Side-chain changes in a nanobody designed against a halobacterial PadR-family regulator

The site posed a problem of mixed chemistry: on a largely helical surface, aliphatic and aromatic side chains lay among acidic ones, so a binder had to cover nonpolar groups while leaving nearby carboxylates either paired or in water. The target was a DNA-binding transcriptional regulator of the PadR family from Halobacteria, possibly represented here by a single domain. Nothing was tested at the bench, and all structures and effects on binding were computed predictions.

Target sequence: MYDLTGFQRDLLLVVAGLEEPHGLAIKEKMEDYYEKEVHHGRLYPNLDTLVEKGLIEKGERDKRTNYYTLTARGDREITDRQEWEGAYLSE

Starting nanobody (VHH) sequence: QVQLVETGGGLVQPGGSLRLSCAASGFTISNVWIGWARQVPGKGLEWVSRIYPGGRTFYQDSVKGRFTISRDNAKSTVYLQMNSLKPEDTAVYYCAKFTLEPRRFGFLWGQGTQVTVSS

Predicted structure:
């Protein structure tokens, strides 16, 4: 988590919270959260960064549609961050 | 109206088993992240197990092979089967859900159930 941007952290949570989302579903959830448009040119490079870091996997649902899933490492990054935050926000 | 209620805690001897239940109301459990966290006295919360949308499960290393998370969508209930319990598993166990809501992401926590492993 410490080597991720704020956008990449939010993106990881959206992927974790959806069932095998494709890029459009992720984009829509990010836009709902930010209440602003999220451009394709920002979204996909950041998804690719999360794939390169091993936090999510990119799969192919059919020949035209990719989907994303959380890895075991991605799950650990999320839960480690939440435990760390809890140490400072306890109550 | 969204609610999580944990049950099934208690006192058990080392090597014993317990099954915790997390009864959910006000939402559909199959499309959200639900997990179990525990608070050991004098320590912070730690995640024990998670079940993600689509049914993927994850475990903390210290409980892997001993604990099993599952869900029953018809009963709106998530379970934690805890086997081969050890004194260090003594904690208050909470279930929690993550949801993606417009304008905010959030966790909803239950009130917790005490598990005590003691000879």
């Amino acid at each position: 988590m410490y080597d991720l941007t704020g956008f990449q952290r939010d993106l990881l949570l959206v992927v974790a919270g959806l069932e095998e989302p494709h890029g459009l579903a992720i984009k829509e959830k990010m836009e709902d959260y930010y209440e602003k448009e999220v451009h394709h040119g920002r979204l996909y490079p950041n998804l690719d960064t999360l794939v390169e870091k091993g936090l999510i996997e990119k799969g192919e649902r059919d020949k035209r549609t990719n989907y994303y899933t959380l890895t075991a490492r991605g799950d650990r990054e999320i839960t480690d961050r939440q435990e760390w935050e809890g140490a400072y926000l306890s109550e | 109206q969204v609610q999580l209620v944990e049950t099934g805690g208690g006192l058990v001897q080392p090597g014993g088993s317990l099954r915790l239940s997390c009864a959910a109301s006000g939402f559909t459990i199959s499309n959200v992240w639900i997990g179990w966290a525990r608070q050991v006295p004098g320590k912070g919360l730690e995640w024990v197990s998670r079940i993600y949308p689509g049914g993927r499960t994850f475990y903390q290393d210290s409980v892997k092979g001993r604990f099993t998370i599952s869900r029953d969508n018809a009963k709106s209930t998530v379970y934690l089967q805890m086997n081969s319990l050890k004194p260090e598993d003594t904690a208050v166990y909470y279930c929690a859900k993550f949801t993606l809501e417009p304008r905010r992401f959030g966790f909803l926590w239950g009130q917790g159930t005490q598990v005590t492993v003691s000879s």

Residues were numbered sequentially along each chain, not by an antibody scheme. In the starting model, the binder's CDR2 gathered around target Asp75, with Arg50 forming a salt bridge, Tyr52 donating a hydrogen bond and Phe58 lying alongside. In CDR3, Phe98, Leu100 and Phe105 covered a nonpolar patch that included target Leu13, Val14, Gly17 and Leu18, while framework Trp47 rested against target Thr79 and Glu83. Each variant was made from, and compared with, the best design up to that point, called the reference. The starting nanobody was the initial reference.

The CDR1 change p.Trp33Phe was predicted to leave binding about the same, and it was not retained. The tryptophan had rested against target Ile78, whereas the smaller phenylalanine only grazed Ala16 and Ile78 of the target. Binder Arg50 also gained packing against target Asp75. The large indole ring therefore appeared to be dispensable.

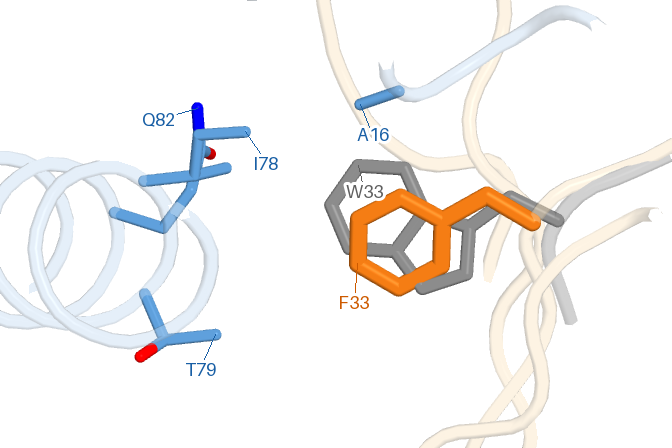
Binder p.Trp33Phe near target Ala16 and Ile78, with the old side chain in gray, the new one in orange and target residues in blue. Only one of the repeated predictions is pictured each time, with dashes for its possible hydrogen bonds; the description keeps to bonds found in a majority of the models.

With p.Phe105Leu, in CDR3, predicted binding was essentially unchanged, and the reference stood. The phenylalanine had touched target Val14 and Tyr33; leucine kept Tyr33 and exchanged Val14 for Asp10, while binder Trp33 gained contact with target Ala16. An aliphatic side chain could apparently substitute for the aromatic one here.

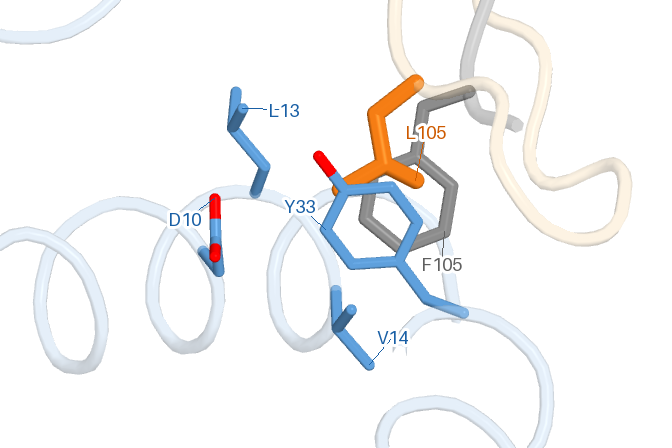
Binder p.Phe105Leu with target Asp10, Leu13, Val14 and Tyr33.

The variant p.Phe58Asn/p.Leu100Ile was predicted to diminish binding greatly and was discarded. In the reference, binder Phe58 lay against target Thr71, Ala72 and Asp75, and binder Leu100 against target Val14, Gly17 and Leu18. The variant could not be placed reliably on the target, so its contacts were unknown. A small amide in place of a ring could have removed packing surface, and the β-branched isoleucine could have fitted the helix less well, but the two effects were not separable.

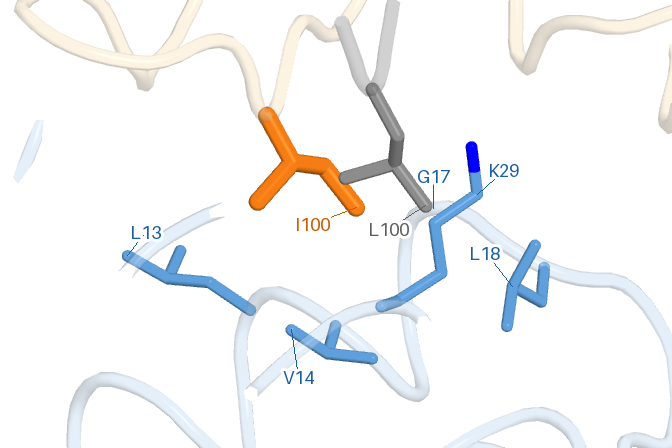
The binder change p.Leu100Ile with target Val14, Gly17, Leu18 and Lys29.

Combining p.Phe105Leu/p.Phe107Asn was predicted to diminish binding, and the pair was not kept. The original CDR3 rings had met target Val14 and Tyr33 (from position 105) and Gln82 (from position 107); no dependable arrangement emerged for their replacements. Because leucine at 105 had been tolerated alone, the likelier cause was the small, polar asparagine at 107, or the loss of both rings together.

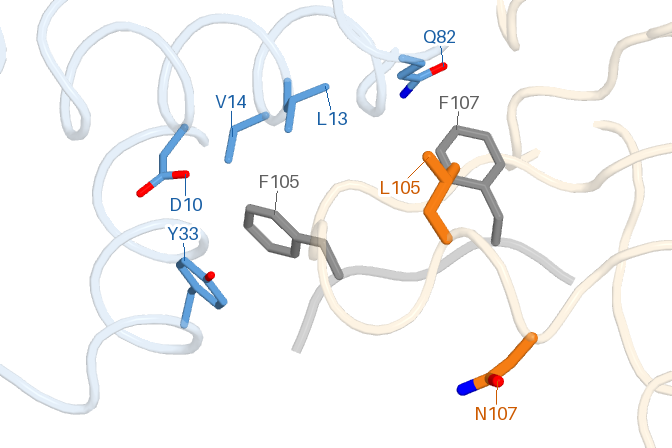
Binder p.Phe105Leu/p.Phe107Asn, laid onto the reference pose, with target Val14, Tyr33 and Gln82.

For p.Leu100Asp/p.Phe107Tyr, the prediction was diminished binding, which left the reference in place. Binder Leu100 had covered target Val14, Gly17 and Leu18, and binder Phe107 had leaned on target Gln82. The new complex was too uncertain to interpret. Burying a carboxylate against a nonpolar patch on an acidic protein was a plausible penalty, although the added hydroxyl at 107 could also have contributed.

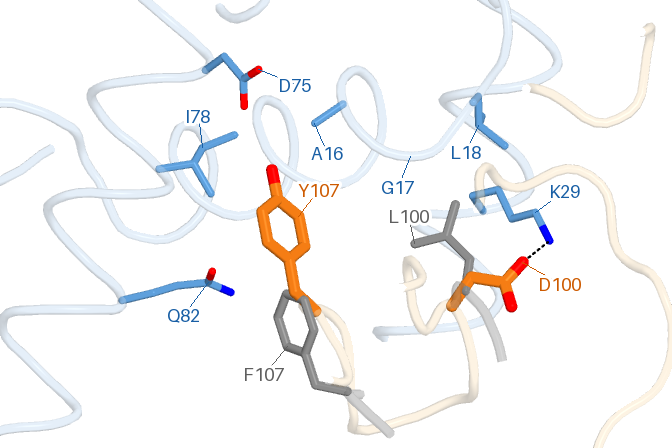
Binder p.Leu100Asp/p.Phe107Tyr with target Gly17, Leu18, Lys29, Ile78 and Gln82.

The pair p.Trp33Phe/p.Arg50Glu was predicted to diminish binding and was dropped. Beforehand, binder Trp33 had touched target Ile78, and binder Arg50 had paired with target Asp75 while lying against Thr79. The variant had no well-defined position on the target. Since the change at 33 had been neutral alone, suspicion fell on the charge reversal, which would have set one carboxylate opposite another.

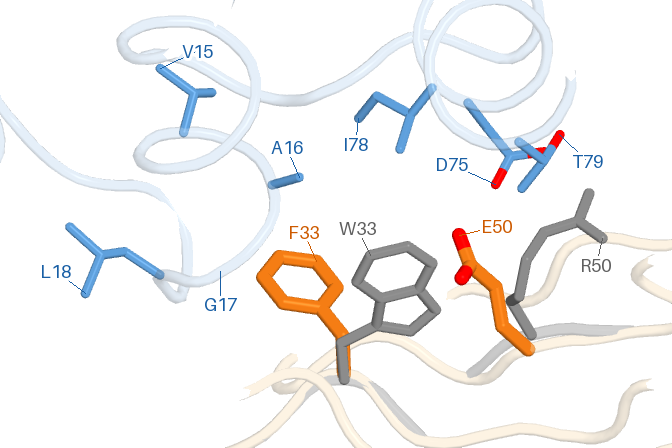
Binder p.Trp33Phe/p.Arg50Glu, superimposed on the reference pose, with target Ala16, Asp75, Ile78 and Thr79.

Little difference in binding was predicted for p.Trp33Leu, and the reference was unchanged. The tryptophan's contact with target Ile78 disappeared, and leucine merely brushed target Ala16. Together with the phenylalanine result, this suggested that binder position 33 did not need an aromatic ring at all.

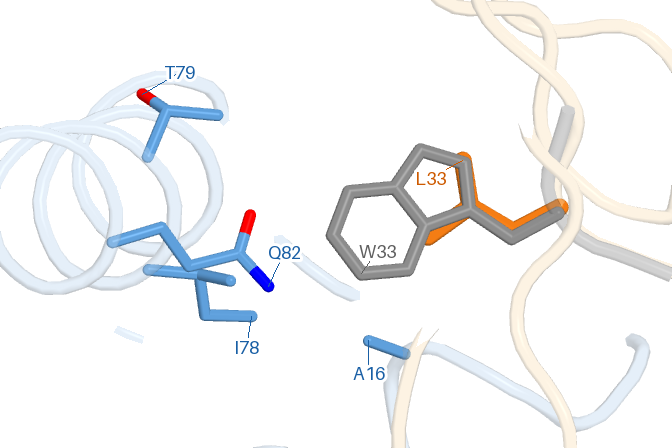
Binder p.Trp33Leu with target Ala16, Ile78, Thr79 and Gln82.

The CDR3 change p.Arg104Thr had no appreciable predicted effect on binding and was not adopted. Arginine and threonine each made only glancing contact with target Tyr33, although neighbouring binder Phe105 lost its contact with target Val14. Position 104 seemed peripheral, its positive charge adding little despite the acidity of the target.

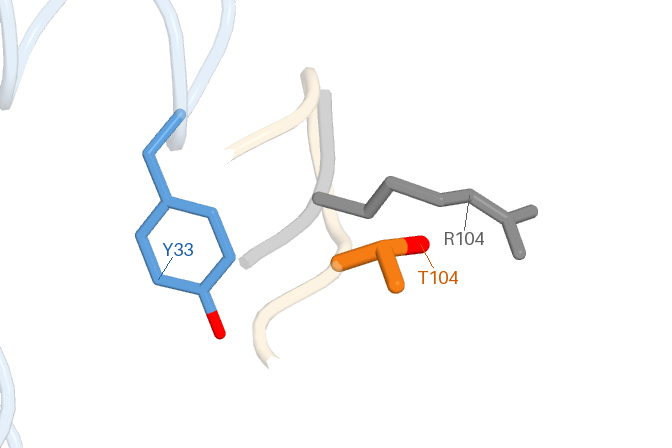
Binder p.Arg104Thr beside target Tyr33.

On its own, p.Arg50Leu was predicted to diminish binding sharply, so arginine was kept. Leucine could not reproduce the salt bridge to target Asp75, and the modelled complex was too doubtful to show whether contact with target Thr79 survived. With both glutamate and leucine disfavored, the simplest inference was that this aspartate needed a positively charged partner once CDR2 covered it.

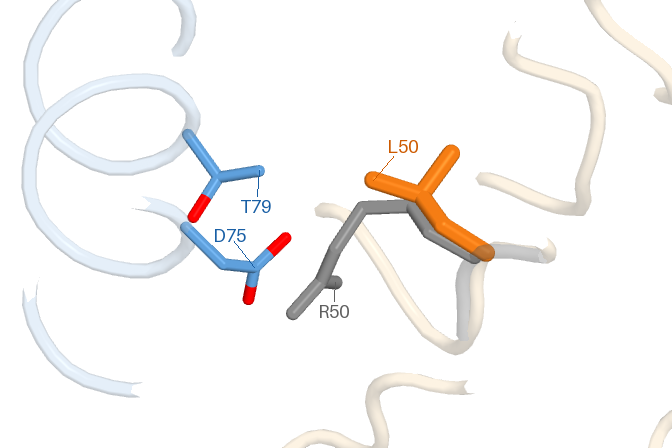
Binder p.Arg50Leu, laid onto the reference pose, with target Asp75 and Thr79.

The CDR2 change p.Pro53Gly was predicted to diminish binding severely and was rejected. Proline had fitted against target Leu18 and Glu19, in the loop following a helix, whereas the glycine variant gave no trustworthy binding geometry. Proline both supplies a compact nonpolar ring and restricts the backbone. Glycine does neither, and either loss could have mattered.

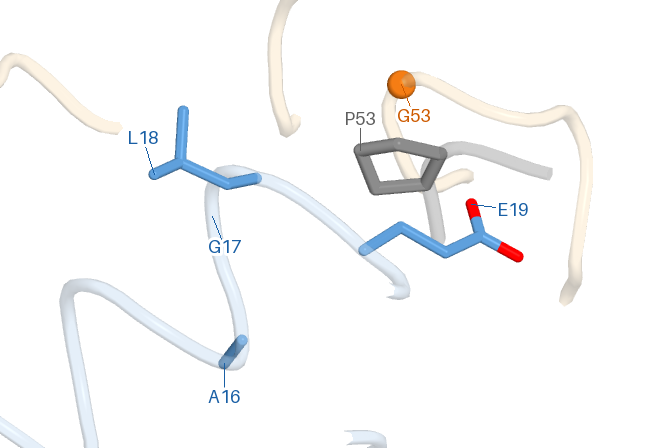
Binder p.Pro53Gly with target Ala16, Gly17, Leu18 and Glu19.

Predicted binding held roughly steady with p.Arg103Met, which was not carried forward. The CDR3 arginine had lain along target Glu35 and formed a salt bridge to it; methionine preserved the packing without the charge. This ion pair thus seemed less valuable than the one at target Asp75, perhaps because water could replace it more readily.

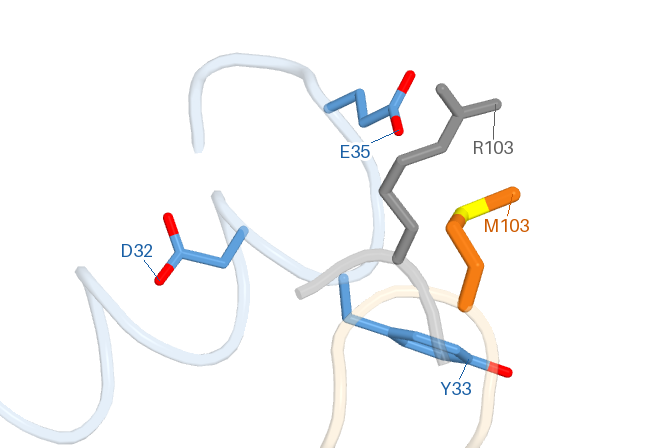
Binder p.Arg103Met with target Asp32, Tyr33 and Glu35.

Greatly diminished binding was predicted for p.Phe58Tyr, and phenylalanine stayed. The original ring had sat against target Thr71, Ala72 and Asp75, but the tyrosine could not be located with confidence. As the two residues differ only by a hydroxyl, the site may have lacked either room for that group or a hydrogen-bonding partner. The earlier variant containing asparagine at 58 was also consistent with a preference for a nonpolar ring.

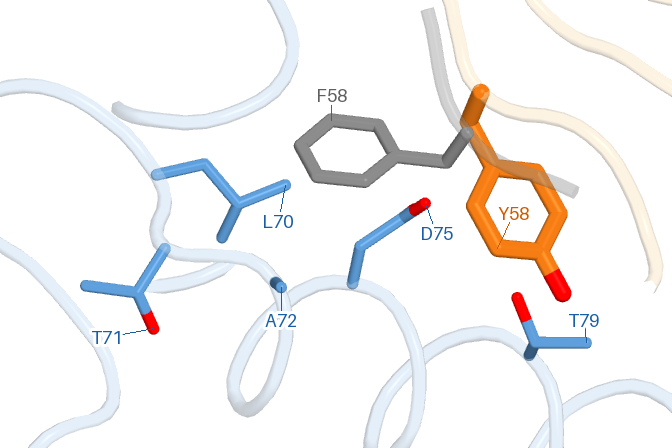
Binder p.Phe58Tyr with target Leu70, Thr71, Ala72 and Asp75.

The change p.Arg103Asn was predicted neither to boost nor to diminish binding appreciably, and the reference remained. The shorter asparagine gave up both the salt bridge and the packing with target Glu35 and found no lasting contact elsewhere. Even the packing that methionine had preserved therefore appeared unnecessary.

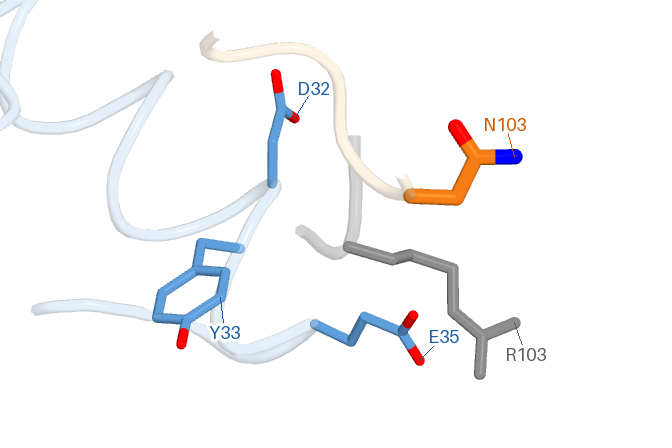
Binder p.Arg103Asn with target Asp32, Tyr33 and Glu35.

The variant p.Trp33Phe/p.Pro102Gly was predicted to boost binding and became the reference, carrying both changes forward. Binder Phe33 rested on target Ile78, as the tryptophan had. In CDR3, Pro102 had skimmed target Asp32, and glycine skimmed both Asp32 and Tyr33 of the target; binder Trp47 lost its hydrogen bond to target Gln82. These contacts did not explain the gain. The neutrality of p.Trp33Phe alone pointed to the glycine, which might have let the loop relax, or to the combination, but the glycine was not examined separately.

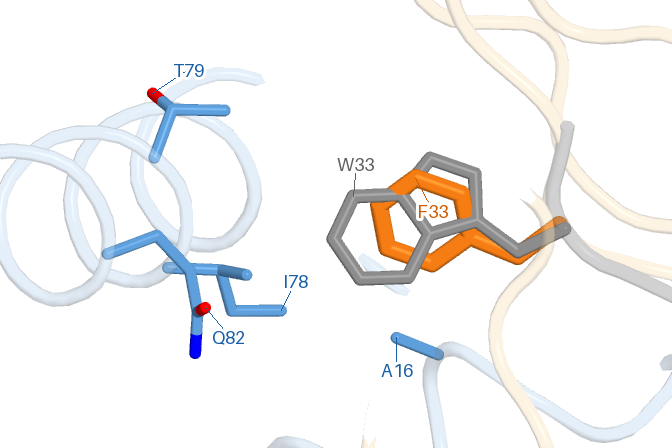
The binder change p.Trp33Phe with target Ala16, Ile78, Thr79 and Gln82.

On that background, p.Thr99Val was predicted to boost binding greatly, and this variant became the reference in turn. Neither side chain at this CDR3 position made steady contact with the target, but adjacent binder Leu100 gained packing against target Lys29. Valine has nearly the shape of threonine, with a methyl replacing the hydroxyl. The benefit was therefore probably indirect, perhaps arising from better packing within the binder that positioned the loop.

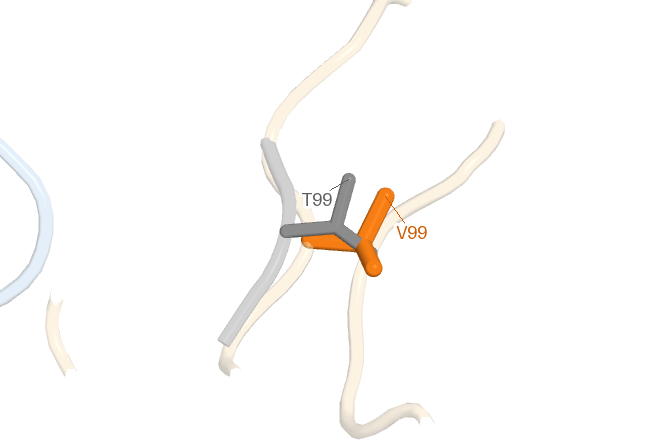
Binder p.Thr99Val, with no target residue near enough to be drawn.

Together, p.Arg103Lys/p.Phe107Leu were predicted to diminish binding substantially, and neither was retained. Lysine kept the packing and salt bridge with target Glu35 but lost a hydrogen bond that arginine, in this reference, made to the backbone of target Tyr33. Leucine still touched target Gln82. Elsewhere, binder Phe33 parted from target Ala16 and Ile78, and binder Phe98 from target Gly17, although binder Trp47 regained its hydrogen bond to target Gln82 and binder Phe58 gained contact with target Thr71. The earlier tolerance at 103 made loss of the ring at 107 the likelier cause, but that tolerance had been seen in a different background.

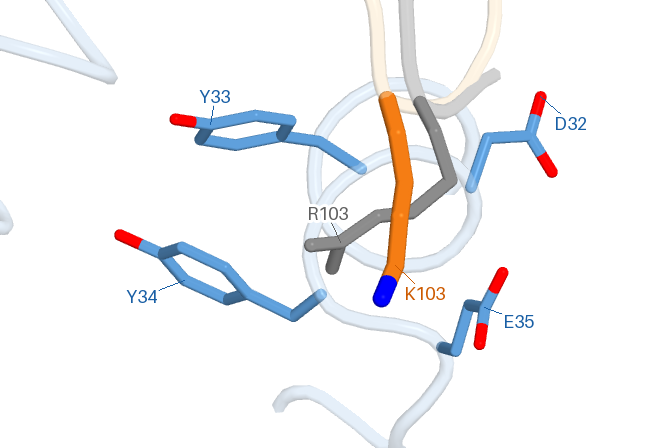
The binder change p.Arg103Lys with target Asp32, Tyr33, Tyr34 and Glu35.

The CDR3 change p.Phe98Leu was predicted to boost binding and was taken into the reference. Phenylalanine had contacted target Leu13 and Gly17, whereas leucine contacted Leu13 and Ala16. Binder Leu100 exchanged its packing against target Lys29 for a backbone hydrogen bond to that residue, binder Phe107 reached target Ile78, and binder Phe33 lost its packing on target Ala16 and Ile78. A smaller, still nonpolar side chain may have allowed CDR3 to settle more favorably against the helices.

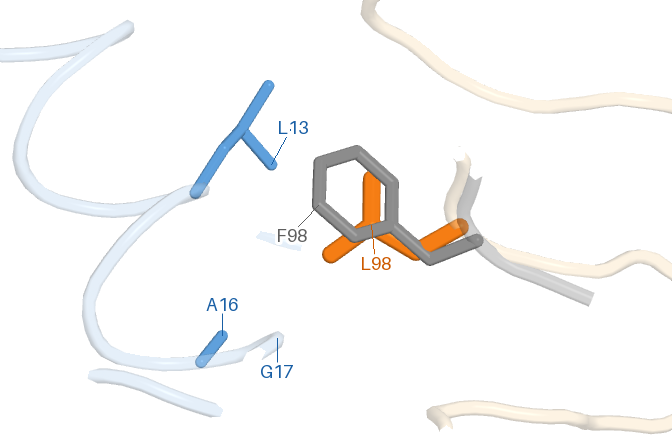
Binder p.Phe98Leu with target Leu13, Ala16 and Gly17.

The best design overall was thus p.Trp33Phe/p.Phe98Leu/p.Thr99Val/p.Pro102Gly. It was predicted to bind far better than the starting nanobody, and its interface was modelled with confidence.

Final sequence: QVQLVETGGGLVQPGGSLRLSCAASGFTISNVFIGWARQVPGKGLEWVSRIYPGGRTFYQDSVKGRFTISRDNAKSTVYLQMNSLKPEDTAVYYCAKLVLEGRRFGFLWGQGTQVTVSS

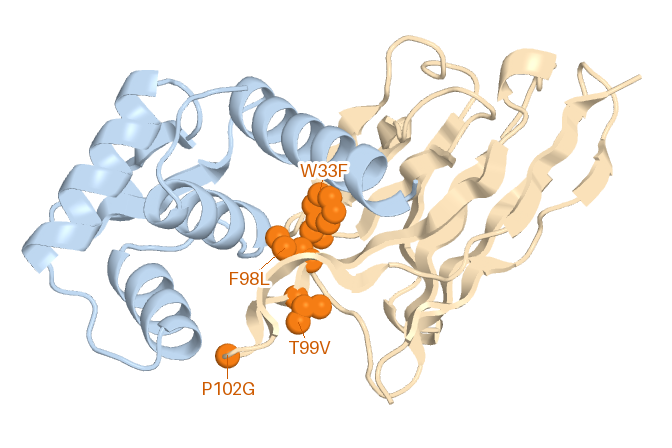
The whole final complex, with the target in pale blue, the binder in pale orange and the side chains that differ from the start as orange spheres.

Taken together, the predictions favored a binder that met target Asp75 and its surroundings with a closely matched CDR2: a positively charged Arg50 and an unsubstituted Phe58 ring, with Pro53 against target Gly17, Leu18 and Glu19. Binder Asn31, Trp47, Tyr52 and Arg56 also made hydrogen bonds in the final model, though they were never varied. Over the nonpolar patch around target Leu13 and Val14, and across to Ile78, the predictions favored a hydrophobic CDR3, with leucine at 98 and 100, phenylalanine or leucine at 105 and phenylalanine at 107; the evidence for 100 and 107 came only from paired changes. Residues with little or no target contact mattered too, with valine preferred at 99 and glycine at 102 favored in company with Phe33. Binder positions 33, 103 and 104 tolerated the single changes tried. The predictions argued against removing or reversing the charge at 50, placing glycine at 53 or adding a hydroxyl at 58 and, less certainly, against a carboxylate at 100 or a smaller or more polar side chain at 107.